The binder covered a patch of a DUF2147 domain-containing protein from Bacteroidota, where two strands and the loop between them carry a valine, a pair of phenylalanines, a glutamate and a lysine. Beside them lies a short, positively charged helical stretch.

Target sequence: MIGSKKLFLLLCILFCSTWTNAQTSITGIWNTGKENSIVEIYEDNGELFGKIISSDRAEVVGKINLRNLENKGDHWEGELFVFKRRSWYDVSIHEENDTLYLVISVGFFEKEVQWPRG

Starting binder, a three-helix miniprotein of 67 residues: SPSPEEAFAFLYRLYRFVKAEGSRRAYEALLRVVLAFRDYFRRRGDEEAVAEFQQAAEDLAAVINYN

Folding the sequences together gives this model.
């Protein structure tokens, strides 16, 4: 019979391996559903940014619209630029089933939007 | 006759209901209530309250017209 300490160590290693896969990634290509705008969230020098990589509004292509993204474990917090308002707003973001769920803080109120991977 | 603080407390309770319902019509009805409070405080000469409710109305309109 295999020693109980060796079996316990093997199970601990397997258990730890499954833990490392719990973190959610928001990087990638996302469809905002607004003006056919596509946002790429990417890492640059350890920081995450969002950039509009295509849009019906040519003047916004190439501009950064997500910044100061901080990982909070089960979601991300940062700022979103809303071009209609020409302002940065606090945003909370989590990914579920290939969709970003964004909650945008607008003063006392909130706007909830979804960006499917795209 | 409510104070501005009491009016915002009432608006907060309405907003929780409106957010749970989620319909555009509910949000637009809430906007009308915000504007009614603004007009009420304008008639009473409370310029600080008017500015606060005007800002709330602009913020809510931005939420309604996000897209």
């Amino acid at each position: 019979m295999i020693g109980s300490k060796k079996l316990f160590l093997l199970l601990c290693i397997l258990f730890c391996s499954t833990w490392t896969n719990a973190q959610t990634s928001i990087t990638g290509i996302w469809n905002t559903g607004k003006e056919n705008s596509i946002v790429e969230i990417y890492e640059d020098n350890g920081e995450l940014f969002g950039k509009i990589i295509s849009s019906d509004r040519a003047e916004v292509v190439g501009k950064i619209n997500l910044r100061n993204l901080e990982n909070k474990g089960d979601h991300w917090e940062g700022e979103l630029f809303v071009f209609k308002r020409r302002s940065w707003y606090d945003v909370s973001i989590h990914e579920e089933n290939d969709t970003l769920y964004l909650v945008i803080s607008v003063g006392f109120f909130e706007k909830e939007v979804q960006w499917p991977r795209g | 006759s409510p104070s501005p603080e009491e009016a915002f407390a009432f608006l907060y309770r309405l907003y929780r209901f409106v957010k749970a319902e989620g319909s555009r019509r509910a949000y637009e009805a809430l906007l009308r209530v915000v504007l009614a409070f603004r007009d009420y405080f304008r008639r009473r000469g409370d310029e600080e309250a008017v500015a606060e409710f005007q800002q709330a109305a602009e913020d809510l309109a931005a939420v309604i017209n996000y897209n």

Every structure, and every gain, loss or tie described here, was a computational estimate rather than a measurement.

At the start, Tyr12, Tyr15 and Lys19 of the binder's first helix faced target Phe108, Phe109 and Glu110. Asp59, Leu60, Ala62 and Val63 of its third helix lay across target Arg85, Val106 and Phe109 to Lys111, and its tail reached target Lys34 and Lys84. Each round modified the current lead, meaning the best design so far.

Round 1 tried Ala62Phe, and there was reason to expect stronger binding than with the starting design. In the third helix, alanine had touched only target Arg85, whereas the ring also reached Val82, Tyr89 and Val106. Covering this largely nonpolar surface probably outweighed the loss of the tail's backbone hydrogen bonds to target Lys34 and Lys84 and of binder Tyr15's contact with Phe108. The variant became the current lead.

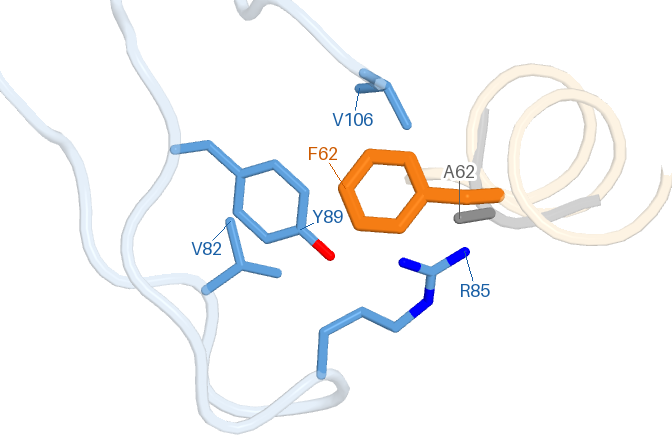
Ala62Phe beside target Val82, Arg85, Tyr89 and Val106, with the old side chain gray, the new one orange and target residues blue. The close-ups each come from a single predicted structure, whose polar contacts are dashed; the discussion ignores those that don't recur across predictions.

In round 2, the binder with Leu30Lys + Tyr66Gln was predicted to fall far short of the current lead. Leu30, in the second helix, had grazed target Phe109, while Tyr66 in the tail had rested against Lys34, Val82, Ile104, Lys111 and Val113. The variant could not be placed reliably, so neither the added charge nor the missing ring could be singled out.

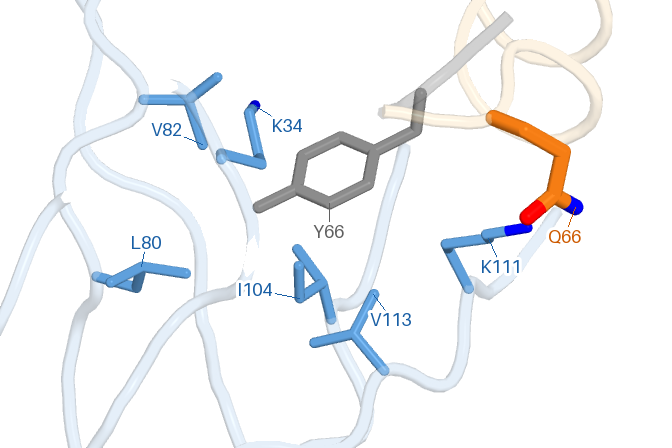
Tyr66Gln laid onto the earlier design's pose, near target Lys34, Val82, Ile104, Lys111 and Val113.

Round 3 brought Tyr15His + Asp59Val, which performed much worse than the current lead in modelled binding. Tyr15 had leaned on target Phe109 and hydrogen-bonded to the Glu110 backbone, and Asp59 had sat against Val106 and Phe109. No trustworthy arrangement emerged, though histidine may have been too short to keep tyrosine's bond.

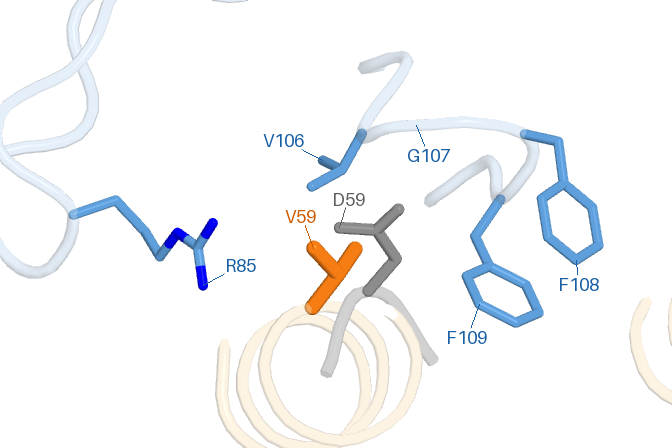
Asp59Val with target Arg85, Val106 and Phe109.

In round 4, Tyr12Trp + Phe62Gln seemed to strongly disfavor computed complex formation relative to the current lead. Tryptophan kept tyrosine's contact with target Phe108. Glutamine still met Arg85 and Val106 and hydrogen-bonded to Tyr89, but lost Val82. A polar amide was plausibly a poor substitute for the ring, although the tryptophan may also have contributed.

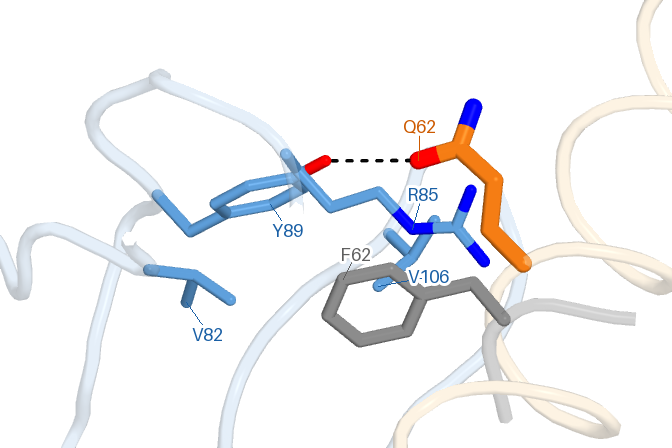
Phe62Gln with target Val82, Arg85, Tyr89 and Val106.

In the model for round 5, Leu60Ile appeared to leave the binder worse at binding. Both side chains rested on target Phe109, so the contacts offered no explanation. Isoleucine branches nearer the backbone and may have fitted the helix or the ring less comfortably.

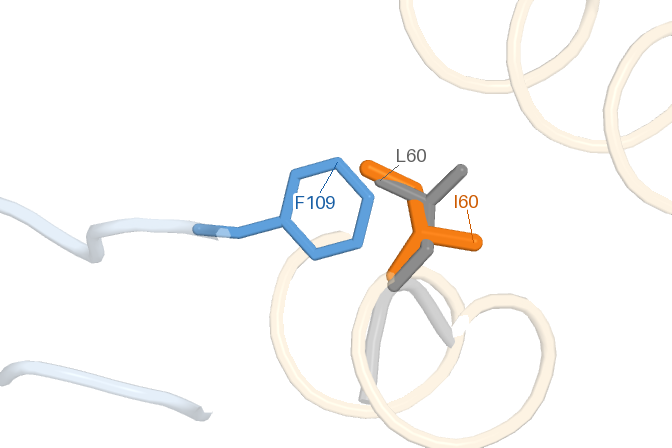
Leu60Ile against target Phe109.

Round 6 tested Glu58Arg + Leu60Ile, and weaker binding was expected. Position 58, in the third helix, only brushed target Arg85 with either charge. Ile60 stayed on Phe109, while binder Leu11 lost its contact with Phe108. Given round 5, the isoleucine could have accounted for the decline.

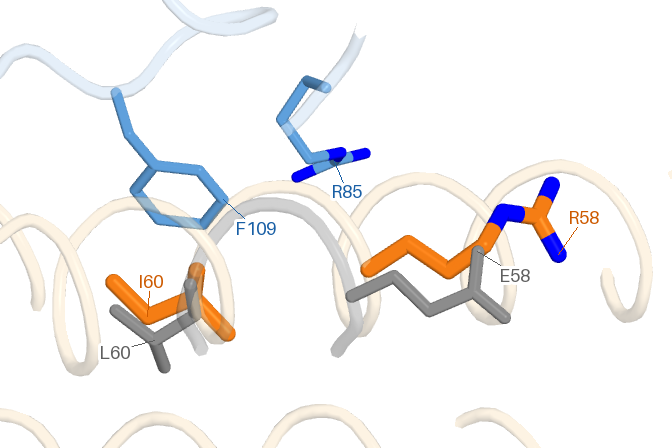
Glu58Arg + Leu60Ile with target Arg85 and Phe109.

The round 7 binder, with Leu30Ile + Leu60Tyr, trailed the current lead badly in predicted binding. Ile30 lost leucine's faint touch on target Phe109, and Tyr60 remained against that ring. Binder Asp59 gained a salt bridge to Arg85, and the tail gained backbone hydrogen bonds to Lys111 and Lys34. These gains did not explain the drop, though tyrosine's bulk may have strained the fit.

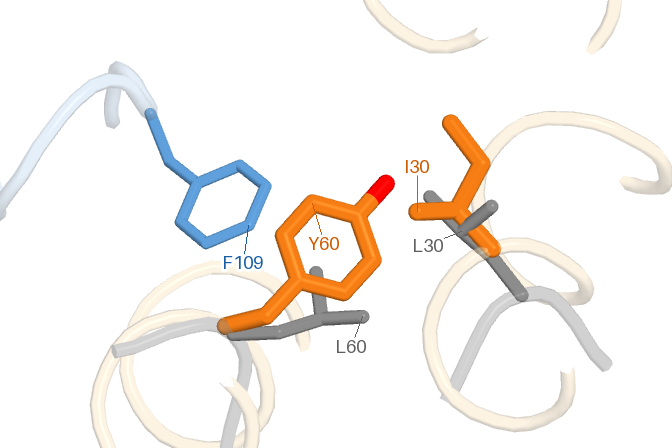
Leu30Ile + Leu60Tyr around target Phe109.

Round 8 introduced Lys19Phe, which was computed to bind less well than the current lead. Lysine had formed a salt bridge from the first helix to target Glu110, which the uncharged ring scarcely reached. Binder Tyr66 also came away from Lys34. Losing the charge pair was the likely cost.

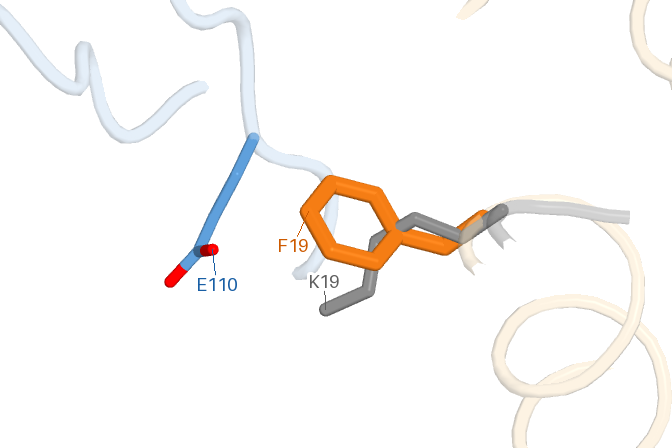
Lys19Phe next to target Glu110.

In round 9, Tyr66Leu seemed to disfavor the modelled complex. Leucine kept the tail on target Lys111 and Val113 but gave up Lys34, Val82 and Ile104. A new salt bridge between binder Asp59 and Arg85 apparently did not make up for this less complete fit.

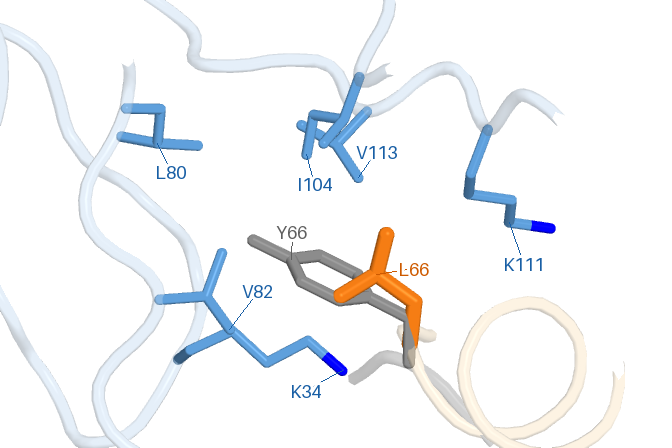
Tyr66Leu among target Lys34, Val82, Ile104, Lys111 and Val113.

In round 10, Glu58Thr left the binder about as good at binding in the model. Threonine, like glutamate, just skimmed target Arg85, suggesting that the negative charge there had contributed little. The current lead stayed in place.

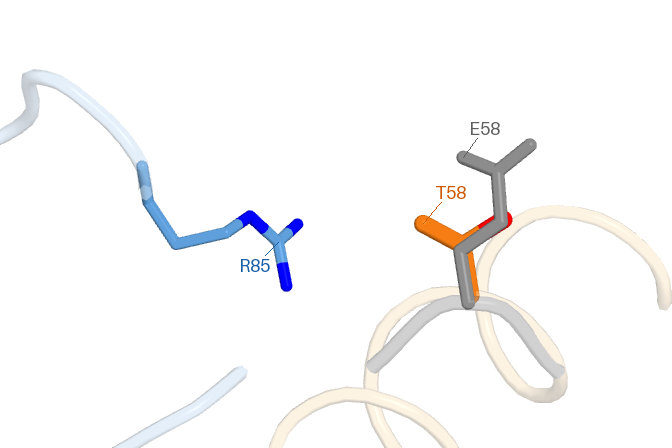
Glu58Thr near target Arg85.

Round 11 combined Tyr12Leu + Asp59Val, with much weaker binding expected. The changes removed a ring from beside target Phe108 and a carboxylate from beside Val106 and Phe109, and the binder's placement was uncertain. Sharing Asp59Val with round 3 cast suspicion on that change, but it was never tested alone.

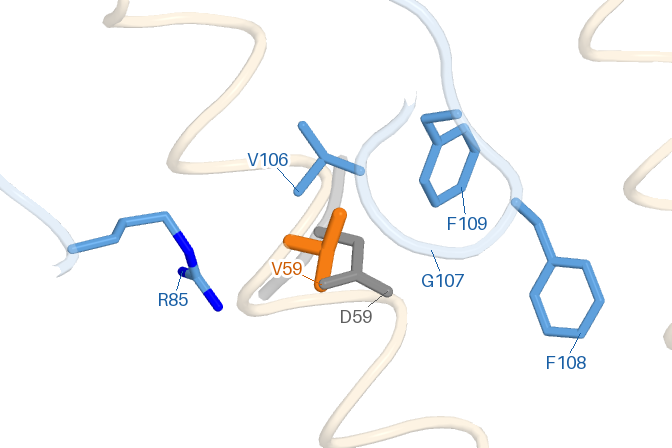
Asp59Val near target Arg85, Val106, Phe108 and Phe109.

In round 12, the binder with Glu58Val roughly matched the current lead in predicted binding and was not kept. Valine made the same marginal contact with target Arg85, and binder Tyr15 regained Phe108. Position 58 again looked peripheral.

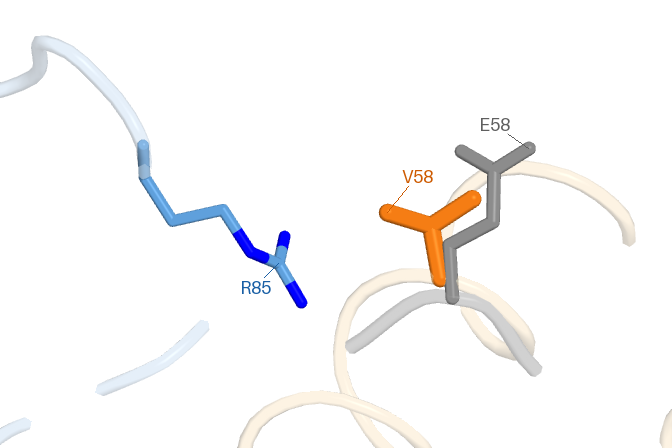
Glu58Val near target Arg85.

Round 13 brought Tyr12Asp + Tyr66Pro, which outperformed the current lead in modelled binding. Aspartate still lay against target Phe108, while proline had no lasting contact with the target. Binder Phe62 now reached Lys111 through both packing and a backbone hydrogen bond, and Asp59 formed a salt bridge with Arg85. Proline may have reshaped the tail and let the third helix settle differently, but neither change was isolated. Both were carried forward with Phe62 as the current lead.

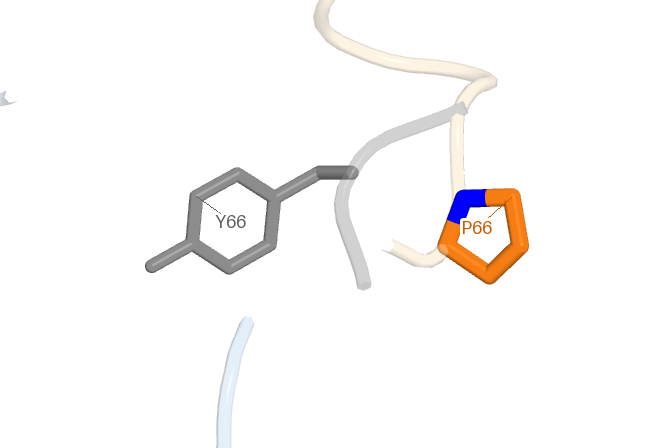
Tyr66Pro, with the old binder laid onto the new pose and no target residue close enough to draw.

In round 14, Phe8Val + Asp59Lys seemed to weigh heavily against computed complex formation. Phe8, in the first helix, had only grazed target Phe108, but Asp59 had been paired with Arg85. No dependable pose was found. Lysine would have replaced that attraction with repulsion, a plausible cause, though Phe8Val could not be cleared.

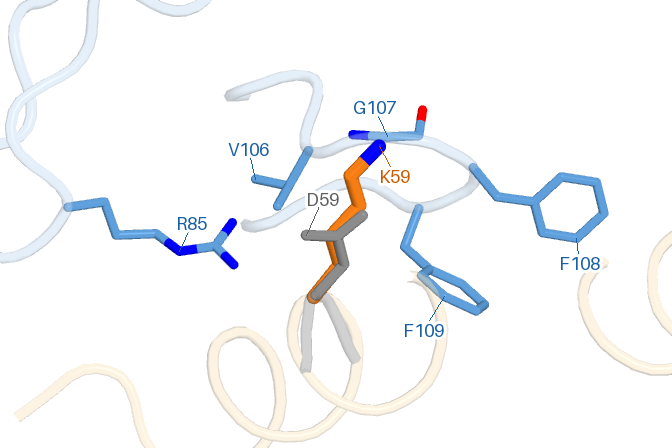
Asp59Lys laid onto the earlier design's pose, near target Arg85, Val106 and Phe109.

In round 15, Leu11Glu + Leu60Phe left the binder far worse at binding in the model. Position 11, in the first helix, traded a light touch on target Phe108 for one on Phe109. Phe60 stayed on Phe109, and the backbone of binder Glu58 gained a hydrogen bond to Arg85. Either a charge beside the target's rings or crowding at position 60 could have been responsible.

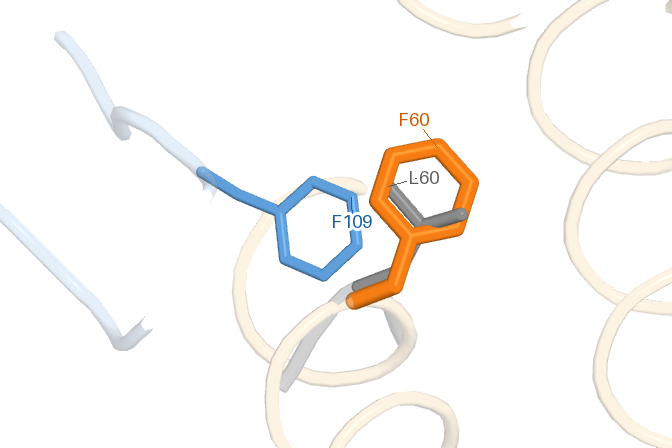
Leu60Phe against target Phe109.

Round 16 tried Tyr40Glu, which was expected to make binding neither stronger nor weaker. This second-helix position had no sustained target contact with either residue, which probably explained its tolerance. The change was not adopted.

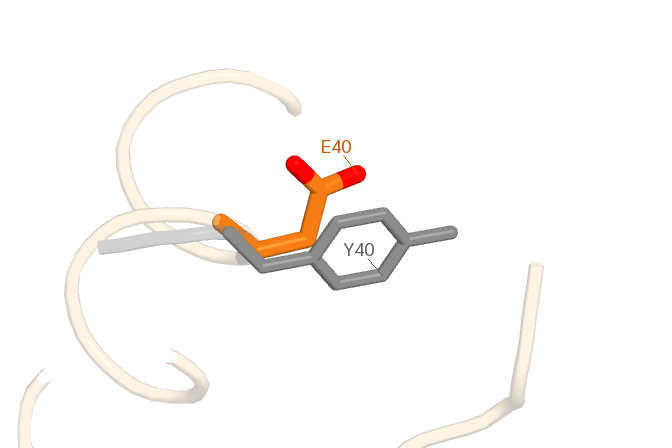
Tyr40Glu, with no target residue close enough to draw.

The round 17 binder, with Glu28Leu + Tyr40Glu, was about level with the current lead in predicted binding. Both second-helix positions stayed clear of the target, so exchanging charged and uncharged side chains there apparently mattered little. The current lead stood.

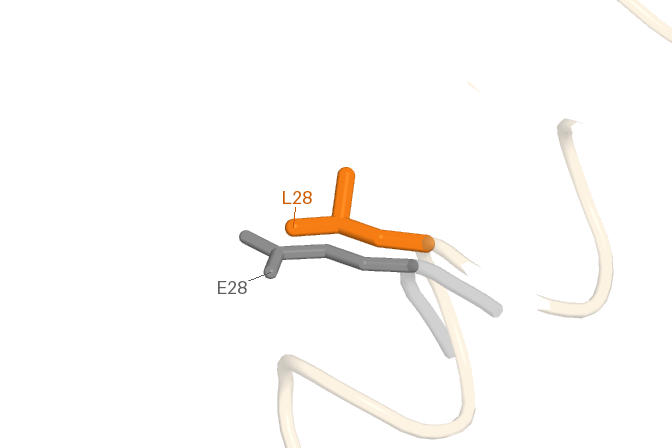
Glu28Leu, with no target residue near enough to be shown.

Round 18 introduced Tyr15Thr + Lys19Tyr, which was computed to bind far less well than the current lead. Threonine kept target Phe109 but lost Phe108 and the hydrogen bond to the Glu110 backbone. Tyr19 lay against Glu110 and bonded to its backbone instead, but the salt bridge was gone. Both the smaller side chain and the missing charge probably cost something.

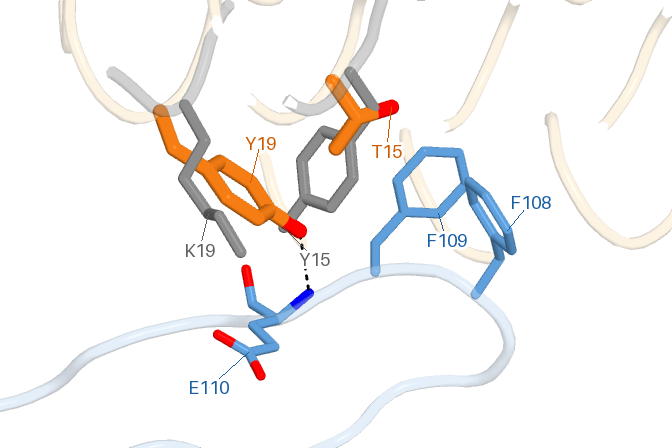
Tyr15Thr + Lys19Tyr with target Phe108, Phe109 and Glu110.

The best design overall came from round 13 and carried Tyr12Asp + Ala62Phe + Tyr66Pro. It was predicted to bind far better than the starting design, with a confidently modelled interface.

Final binder: SPSPEEAFAFLDRLYRFVKAEGSRRAYEALLRVVLAFRDYFRRRGDEEAVAEFQQAAEDLAFVINPN

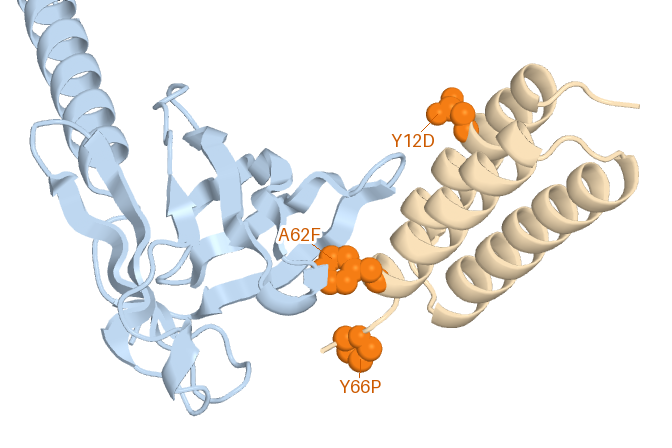
The whole final complex, with the target pale blue, the binder pale orange and side chains that differ from the start as orange spheres.

For this target, the predictions favored a large aromatic side chain at binder position 62, covering target Val82, Arg85 and Val106, with nonpolar Val63 alongside. They favored leucine at 60 against target Phe109, since every variant with isoleucine or a ring there fared worse. Opposite target Glu110 they favored a positive Lys19. Tyr15, spanning the target's phenylalanines and bonding to its backbone, and a negative Asp59 facing target Arg85 also looked worth keeping, although they were only replaced alongside other changes.

The tail was less clear-cut: leucine at 66 was disfavored, yet proline together with Asp12 was favored despite giving up the tyrosine's contacts. Binder positions 28, 40 and 58 tolerated change with no predicted gain. The main things to avoid appeared to be removing the charges that complement target Arg85 and Glu110, shrinking the rings at binder positions 15 and 62, and altering the leucine's fit against target Phe109.